The target is L-2-amino-thiazoline-4-carboxylic acid hydrolase from Candidatus Thorarchaeota. The site is a helical surface where hydrophobic side chains lie among charged ones, and a 72-residue minibinder meets it with an N-terminal loop and its first two helices. All effects on binding described here, like the structures themselves, are computed rather than measured.

Target sequence: MTENQHYPLEEWLESFYQSEKRHLMEKATILYALEKNFGVGVREIVREERAKSVHSQWIAIAKQTAGTSIKDLIETLWAPLQQKGILRYEVIETKEEKTCLKVTSCLFARLAEELNIPSDWGYDLYCSDDEHMVRGFNQRMKFSRSKTLMEGHDCCDHCYHMT

Starting binder, the initial running best: FFFIQGVPVIIRLIKRLVKKLKDDDDEDSKKKAKILKKFLKFIAKNFGFDDDDIDDYEEVVKIIDKIDKRNR

This is the structural model for those sequences.
């Protein structure tokens, strides 16, 4: 019943959006200039360093959660983001060892579009983290996705499987 | 908790670029070191650091300063 309503856009969410916009714009300026002066290898380094950081963070998060099931991942990662109004998702498939969800709205994809961030940079700064979150949270959980809002698709099609 | 944590990543990127400059002993390395120093100053001024970030920042500044002196 209450889950059919989007979180109202509060002053906090607007303040958060403007803060993230400022920080992303400044970071992107730095990263573009570094890539211009040092070449395409800059993006590869960013991907590698983000992967290490996110993986380590999510190992630590997993130690603080009661369990590391797919349900626990959704409750730890996706549900709070939707409750804050940062994104909207729908669970579209639930099986014993598999859950798929569809992200239909994402603040970070909107932010990247507003700032004219190339989709490959936006992916590397946000979307590429998702597989490392999953890997850190539970090494038996596999993550797959073929579409993202960041890349111009109509949704992000996240699927999680236990092995 | 999964928002972009960009400043530590950018510092580690700059550190890795500095290591490439050490392997690359040409006239261009002084110019590139000045560029990296400018960005570190911008980051320090505008983003702040936690204790780990401060240690990384100071280490990178020292390495860049050594490269500047070497290429004079």
């Amino acid at each position: 019943m209450t889950e059919n309503q989007h979180y109202p856009l509060e002053e906090w969410l607007e303040s958060f959006y403007q803060s993230e916009k400022r920080h992303l714009m400044e970071k992107a300026t730095i990263l573009y200039a570094l890539e211009k002066n040092f070449g395409v290898g800059v993006r590869e380094i960013v991907r590698e360093e983000r992967a290490k950081s996110v993986h380590s963070q999510w190992i630590a998060i997993a130690k603080q959660t009661a369990g590391t099931s797919i349900k626990d991942l959704i409750e730890t990662l996706w549900a709070p983001l939707q409750q804050k109004g940062i994104l909207r998702y729908e669970v579209i498939e639930t099986k014993e060892e598999k859950t798929c969800l569809k992200v239909t709205s994402c603040l970070f994809a909107r932010l990247a579009e507003e700032l004219n961030i190339p989709s490959d940079w936006g992916y590397d700064l946000y979307c590429s983290d998702d597989e490392h979150m999953v890997r850190g949270f539970n090494q038996r959980m596999k993550f797959s996705r073929s579409k993202t809002l960041m890349e111009g698709h109509d949704c992000c099609d996240h699927c999680y499987h236990m092995t | 908790f999964f928002f972009i944590q960009g400043v530590p990543v950018i510092i580690r990127l700059i550190k890795r670029l500095v290591k490439k400059l050490k392997d690359d002993d040409d006239e261009d390395s002084k110019k590139k070191a000045k560029i990296l120093k400018k960005f570190l100053k911008f980051i320090a001024k505008n983003f702040g650091f936690d204790d780990d970030d401060i240690d990384d920042y100071e280490e990178v500044v020292k390495i860049i300063d050594k490269i500047d002196k070497r290429n004079r």

## Mutant 1: G6E

Binder G6, in helix 1, only grazes target K27. The calculation neither favors nor disfavors G6E, so the starting design stays. The glutamate lies against target K27 and forms salt bridges with it and R50, a sensible charge match that brings no clear gain here.

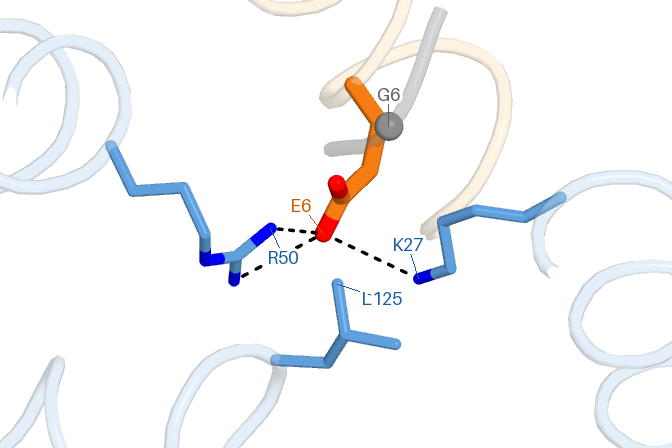
G6E with target K27, R50 and L125, showing the old residue in gray, the new one in orange and the target's residues in blue. Each close-up shows one of several predicted models, with close polar atoms joined by dashes; the description keeps to bonds found in a majority of the models.

## Mutant 2: F3Y, G6E, K22E

G6E returns alongside F3Y and K22E. In the binder's loop, F3 nestles among target F16, L81, I86 and F108, while K22 in helix 1 has no lasting partner. The combination is disfavored by the calculation.

E6 makes the same salt bridges and E22 stays free, but Y3 merely brushes target E20 and H23. The binder shifts, and helix 2 loses contacts with target I30 and A33. The added hydroxyl may suit the hydrophobic patch poorly, though F3Y is not tested alone.

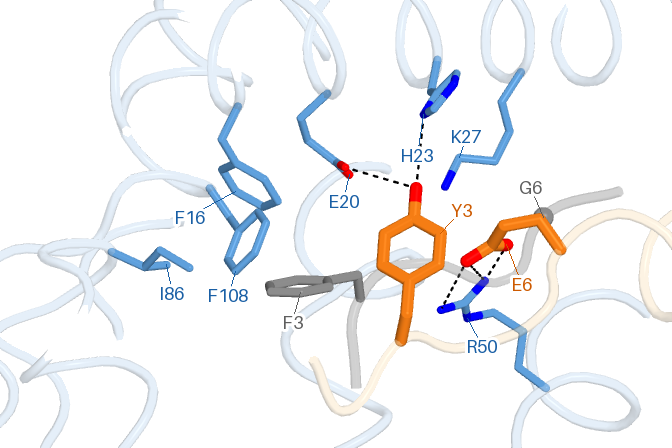
F3Y and G6E with target F16, E20, H23, K27, R50, I86 and F108.

## Mutant 3: F3L, L13F, R16D

F3L changes the same loop phenylalanine, and L13F and R16D alter helix 1. Binder L13 rests on target L34, V42 and I45, while binder R16 lies along target I45 and E49 and pairs with the charges of E48 and E49. The calculation strongly disfavors this mutant.

It cannot be placed reliably on the target, so there are no new contacts to read. Aspartate facing glutamates could be repelled, but crowding at position 13 or loss of the loop's ring could also contribute.

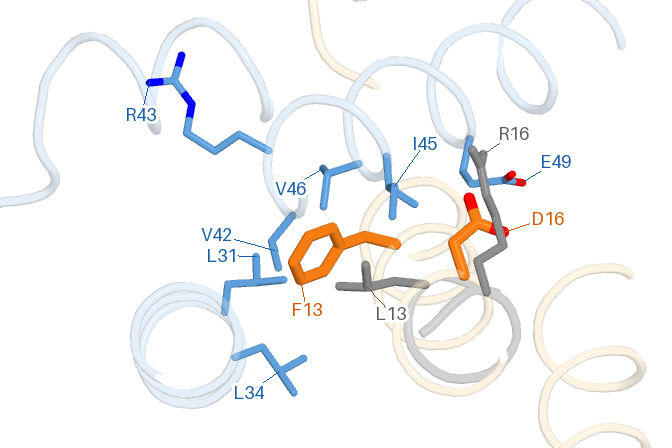
L13F and R16D, overlaid on the earlier design's pose, with target L31, L34, V42, R43, I45, V46 and E49.

## Mutant 4: F39I

In helix 2, binder F39 spans target I30, A33 and L34. F39I is disfavored by the calculation. The isoleucine makes no persistent contact, suggesting that in this setting it falls short of the surface the ring reaches.

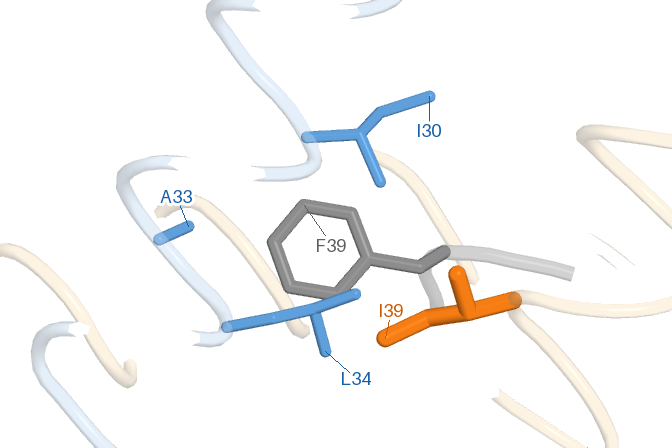
F39I with target I30, A33 and L34.

## Mutant 5: I35V, L36I, F39I

F39I now comes with I35V and L36I, at helix 2 positions that touch target N37 and F38 respectively. This set is favored by the calculation and becomes the running best.

V35 and I36 keep those partners, and I39 now reaches target I30 and L34. Binder I14 also gains target L34, and binder N46 gains target E26. Since F39I alone is disfavored, its neighbors evidently matter, perhaps by letting the helices settle differently. Their separate contributions are unknown.

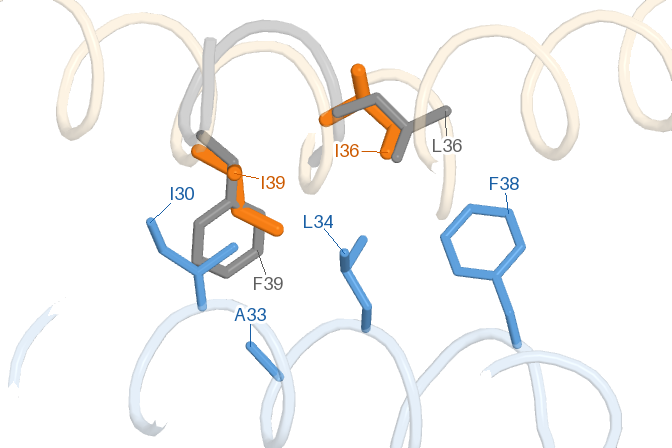
F39I and L36I with target I30, A33, L34 and F38.

## Mutant 6: V35R, F42L, F47W

In the running best, binder V35 touches target N37, F42 covers target E26 and I30, and F47 meets target H23, E26 and K27. Together, V35R, F42L and F47W are heavily disfavored.

R35 hydrogen-bonds to target N37, but L42 has no stable contact and W47 retains only target K27. Lost aromatic packing plausibly outweighs the new bond, although no single substitution can be blamed.

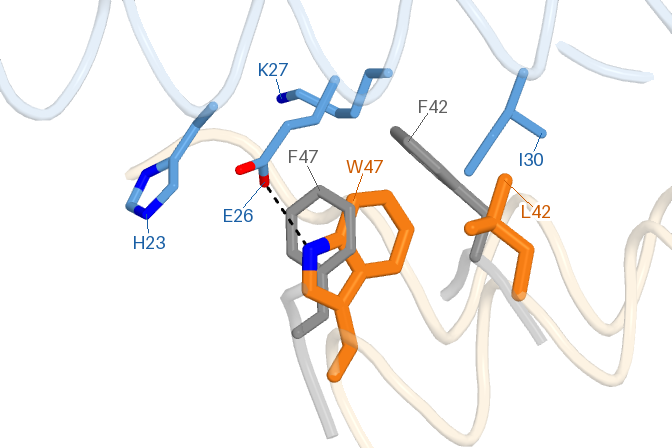
F47W and F42L with target H23, E26, K27 and I30.

## Mutant 7: I39M

I39M puts a flexible chain where binder I39 sits on target I30 and L34. The calculation disfavors it. Methionine keeps target L34 but trades I30 for A33. With these neighbors, the branched shape of isoleucine may fit better.

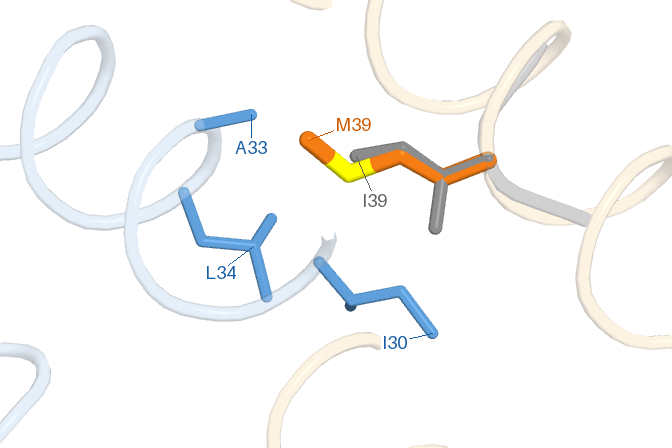
I39M with target I30, A33 and L34.

## Mutant 8: L17V

Binder L17, in helix 1, presses against target F38 and V42. L17V removes just one carbon, and the calculation disfavors it sharply. Valine still touches target F38 but loses V42, so the reach of leucine appears important.

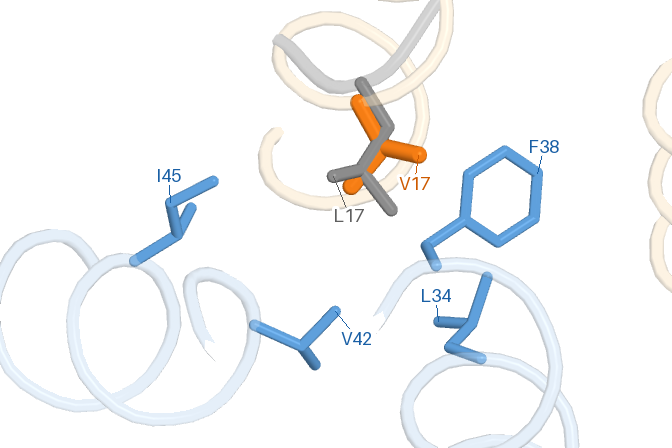
L17V with target L34, F38, V42 and I45.

## Mutant 9: L17I, K32Y, N46R

L17I revisits that leucine, joined by K32Y and N46R in helix 2, where K32 leans on target F38 and N46 on target E26. The mutant is strongly disfavored by the calculation.

No dependable bound arrangement emerges. Isoleucine branches near the backbone as valine does and may share its difficulty at position 17, but either of the other substitutions could be responsible.

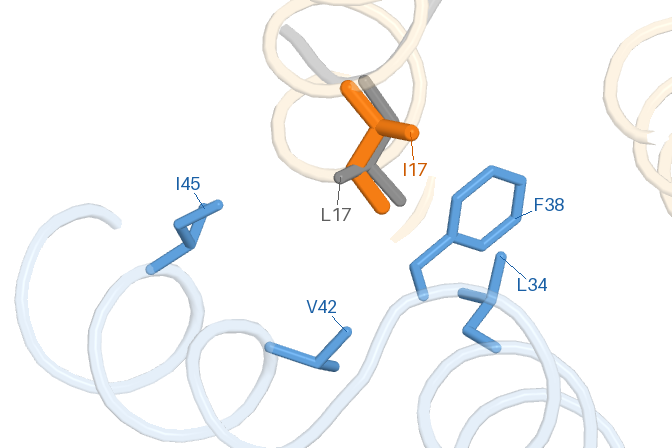
L17I with target L34, F38, V42 and I45.

## Mutant 10: K32Q

K32Q takes the charge off the binder lysine that lies against target F38. This substitution is disfavored. Glutamine preserves that contact and adds a hydrogen bond to the backbone of target N37, so the contacts do not explain the result.

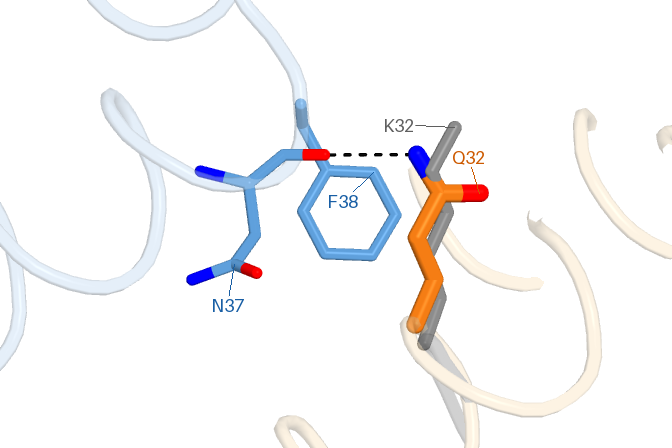
K32Q with target N37 and F38.

## Mutant 11: G6E

G6E, at the glycine that skims target K27, is now made in the design carrying I35V, L36I and F39I. Here the calculation favors it, and it joins the running best.

E6 again rests on target K27 and bridges to K27 and R50, while binder I10 lets go of target K27 and binder N46 of target E26. Charge pairing probably supplies the gain. Yet the same bridges bring no benefit in mutant 1, so their value seems to depend on the rest of the binder.

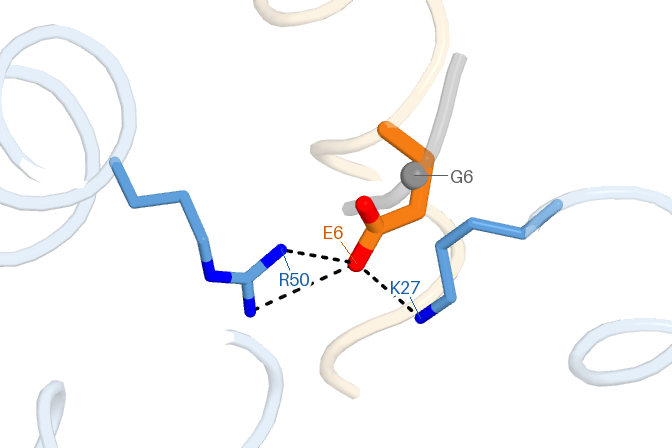
G6E with target K27 and R50.

## Mutant 12: S29A

Binder S29, in helix 2, has no regular contact with the target. S29A is favored by the calculation and is carried forward. Alanine stays off the target too, so the interface offers no explanation. Its greater helix propensity may steady helix 2.

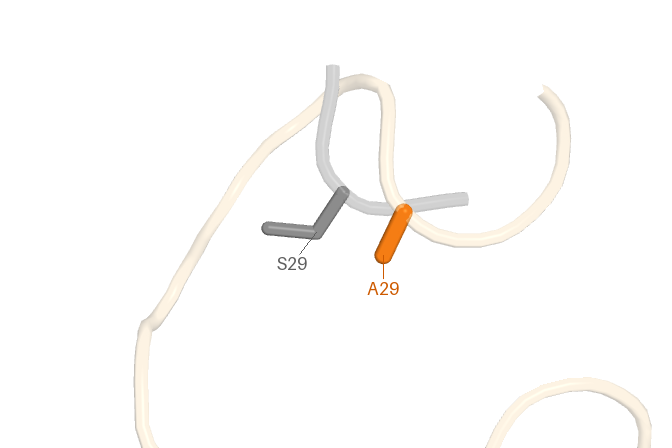
S29A, with no target residue near enough to be drawn.

## Mutant 13: F2M, L21I, I36L

In the running best, the loop's F2 tucks against target W58, L77 and L81, while binder L21 and I36 both touch target F38. The calculation disfavors the combination of F2M, L21I and the reversion I36L.

I21 and L36 remain on target F38, but M2 finds no steady partner. Binder V9 gains target R50, whereas L13 loses target V46 and I14 loses target L34. Removal of the loop's ring is a likely cause, though it cannot be separated from the helix changes.

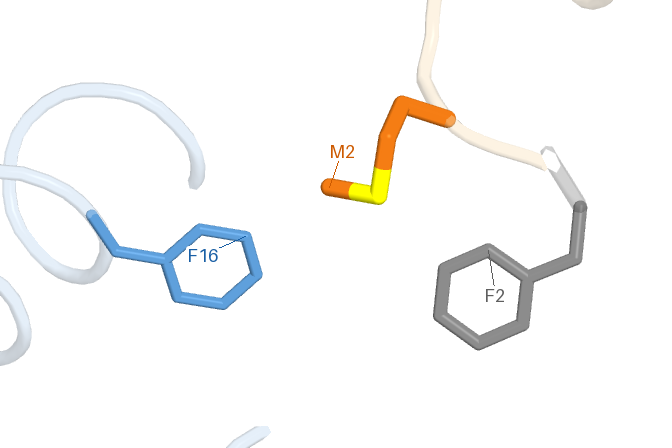
F2M with target F16, the old binder superimposed on the new pose.

## Mutant 14: I43Y

I43Y places a large ring where binder I43, in helix 2, meets target I30. It is disfavored by the calculation.

Tyrosine keeps that contact, but helix 1 changes partners: I10 moves from target I30 to L31, I14 leaves target L34, and V9 picks up target R50. The extra bulk may disturb how the helices share this surface.

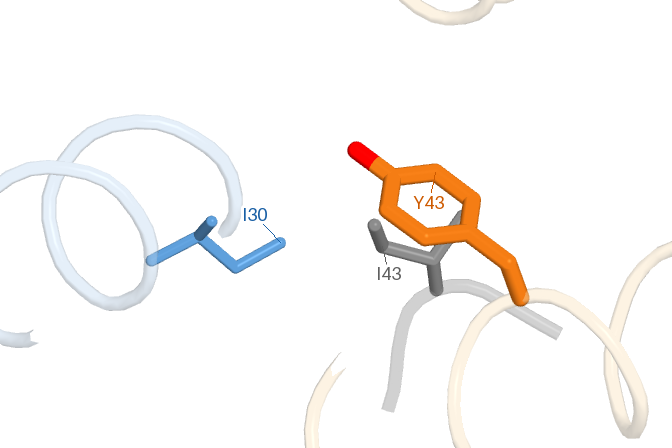
I43Y with target I30.

## Mutant 15: F42W

Binder F42 lies across target E26 and I30, and F42W enlarges its ring. The calculation is essentially indifferent, and the running best keeps phenylalanine.

Tryptophan holds the same partners, while binder F1 gains target L81 and binder F47 loses target E26. There seems to be room for a larger aromatic here, but little reward.

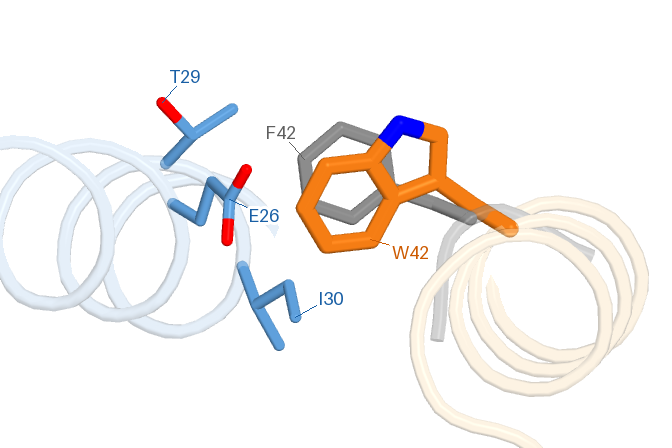
F42W with target E26, T29 and I30.

## Mutant 16: L13I

Binder L13 now contacts target L34, V42, I45 and V46. L13I comes out about level and is not kept.

Isoleucine retains target I45 and V46, giving up L34 and V42 for E49. Binder F1 gains target F16 and V9 gains target R50, while binder R12 loses its hydrogen bond to target S53. These gains and losses may roughly cancel.

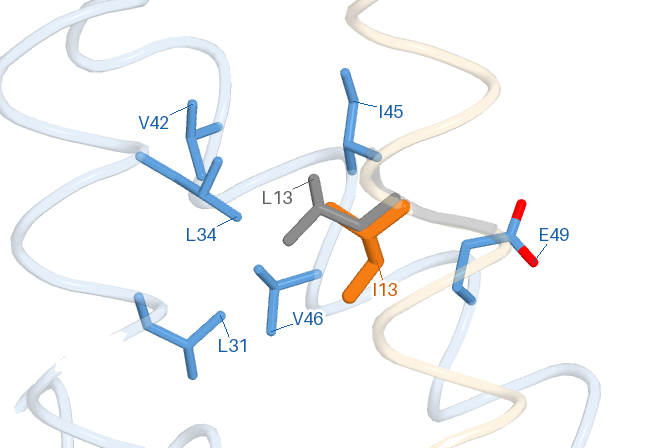
L13I with target L31, L34, V42, I45, V46 and E49.

## Mutant 17: I36F

I36F introduces an aromatic where binder I36 abuts target F38. The calculation disfavors it by a wide margin.

The ring touches target L34 as well as F38, and binder V9 gains target R50, but binder L17 loses its own contact with target L34. Phenylalanine may intrude on space that helix 1 uses better.

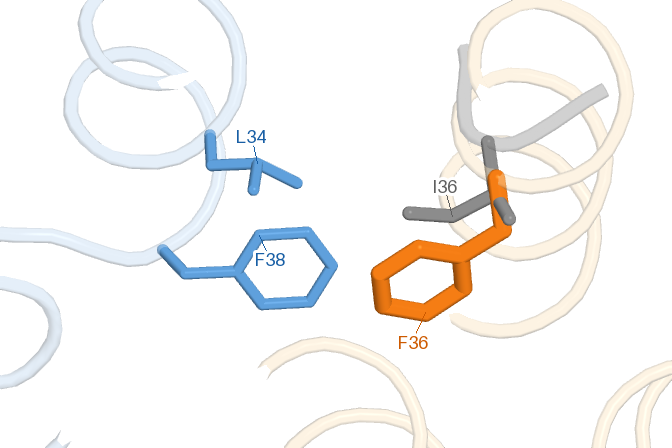
I36F with target L34 and F38.

## What this target wants

The best design overall is mutant 12, which carries G6E, S29A, I35V, L36I and F39I. The calculation strongly favors it over the start, and its interface is predicted with confidence.

Final binder: FFFIQEVPVIIRLIKRLVKKLKDDDDEDAKKKAKVIKKILKFIAKNFGFDDDDIDDYEEVVKIIDKIDKRNR

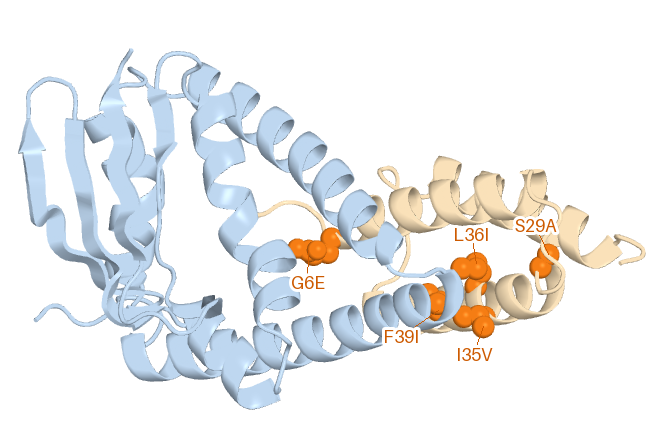
The whole final complex, with the target pale blue, the binder pale orange and the side chains that differ from the start as orange spheres.

The predictions favor closely fitted aliphatic side chains over target I30, L34, F38 and V42. That means leucine at binder position 17, isoleucine at 43, and V35, I36 and I39 taken as a set. Position 13 accepts leucine or isoleucine. Beside this core, lysine is preferred to glutamine at 32, and away from the target, alanine is preferred to serine at 29.

Aromatic rings appear to suit the flanks. Binder F2 meets target W58, L77 and L81, binder F3 meets target F108, and binder F42 and F47 lie on target E26, with tryptophan tolerated at 42. The case for keeping these rings rests on mutants with several substitutions, so it is less certain.

The favored charges complement the target's: glutamate at binder position 6 faces target K27 and R50, though it helps only with the revised helix 2. Binder R12 pairs with target E49 and binder R16 with target E48 and E49, but neither arginine is tested alone.

The predictions argue against shortening binder position 17 or putting bulky rings at 36 and 43. They also favor judging each substitution in context, since an added contact can come at a neighbor's expense, and a change that is neutral or disfavored alone can belong to a favored combination.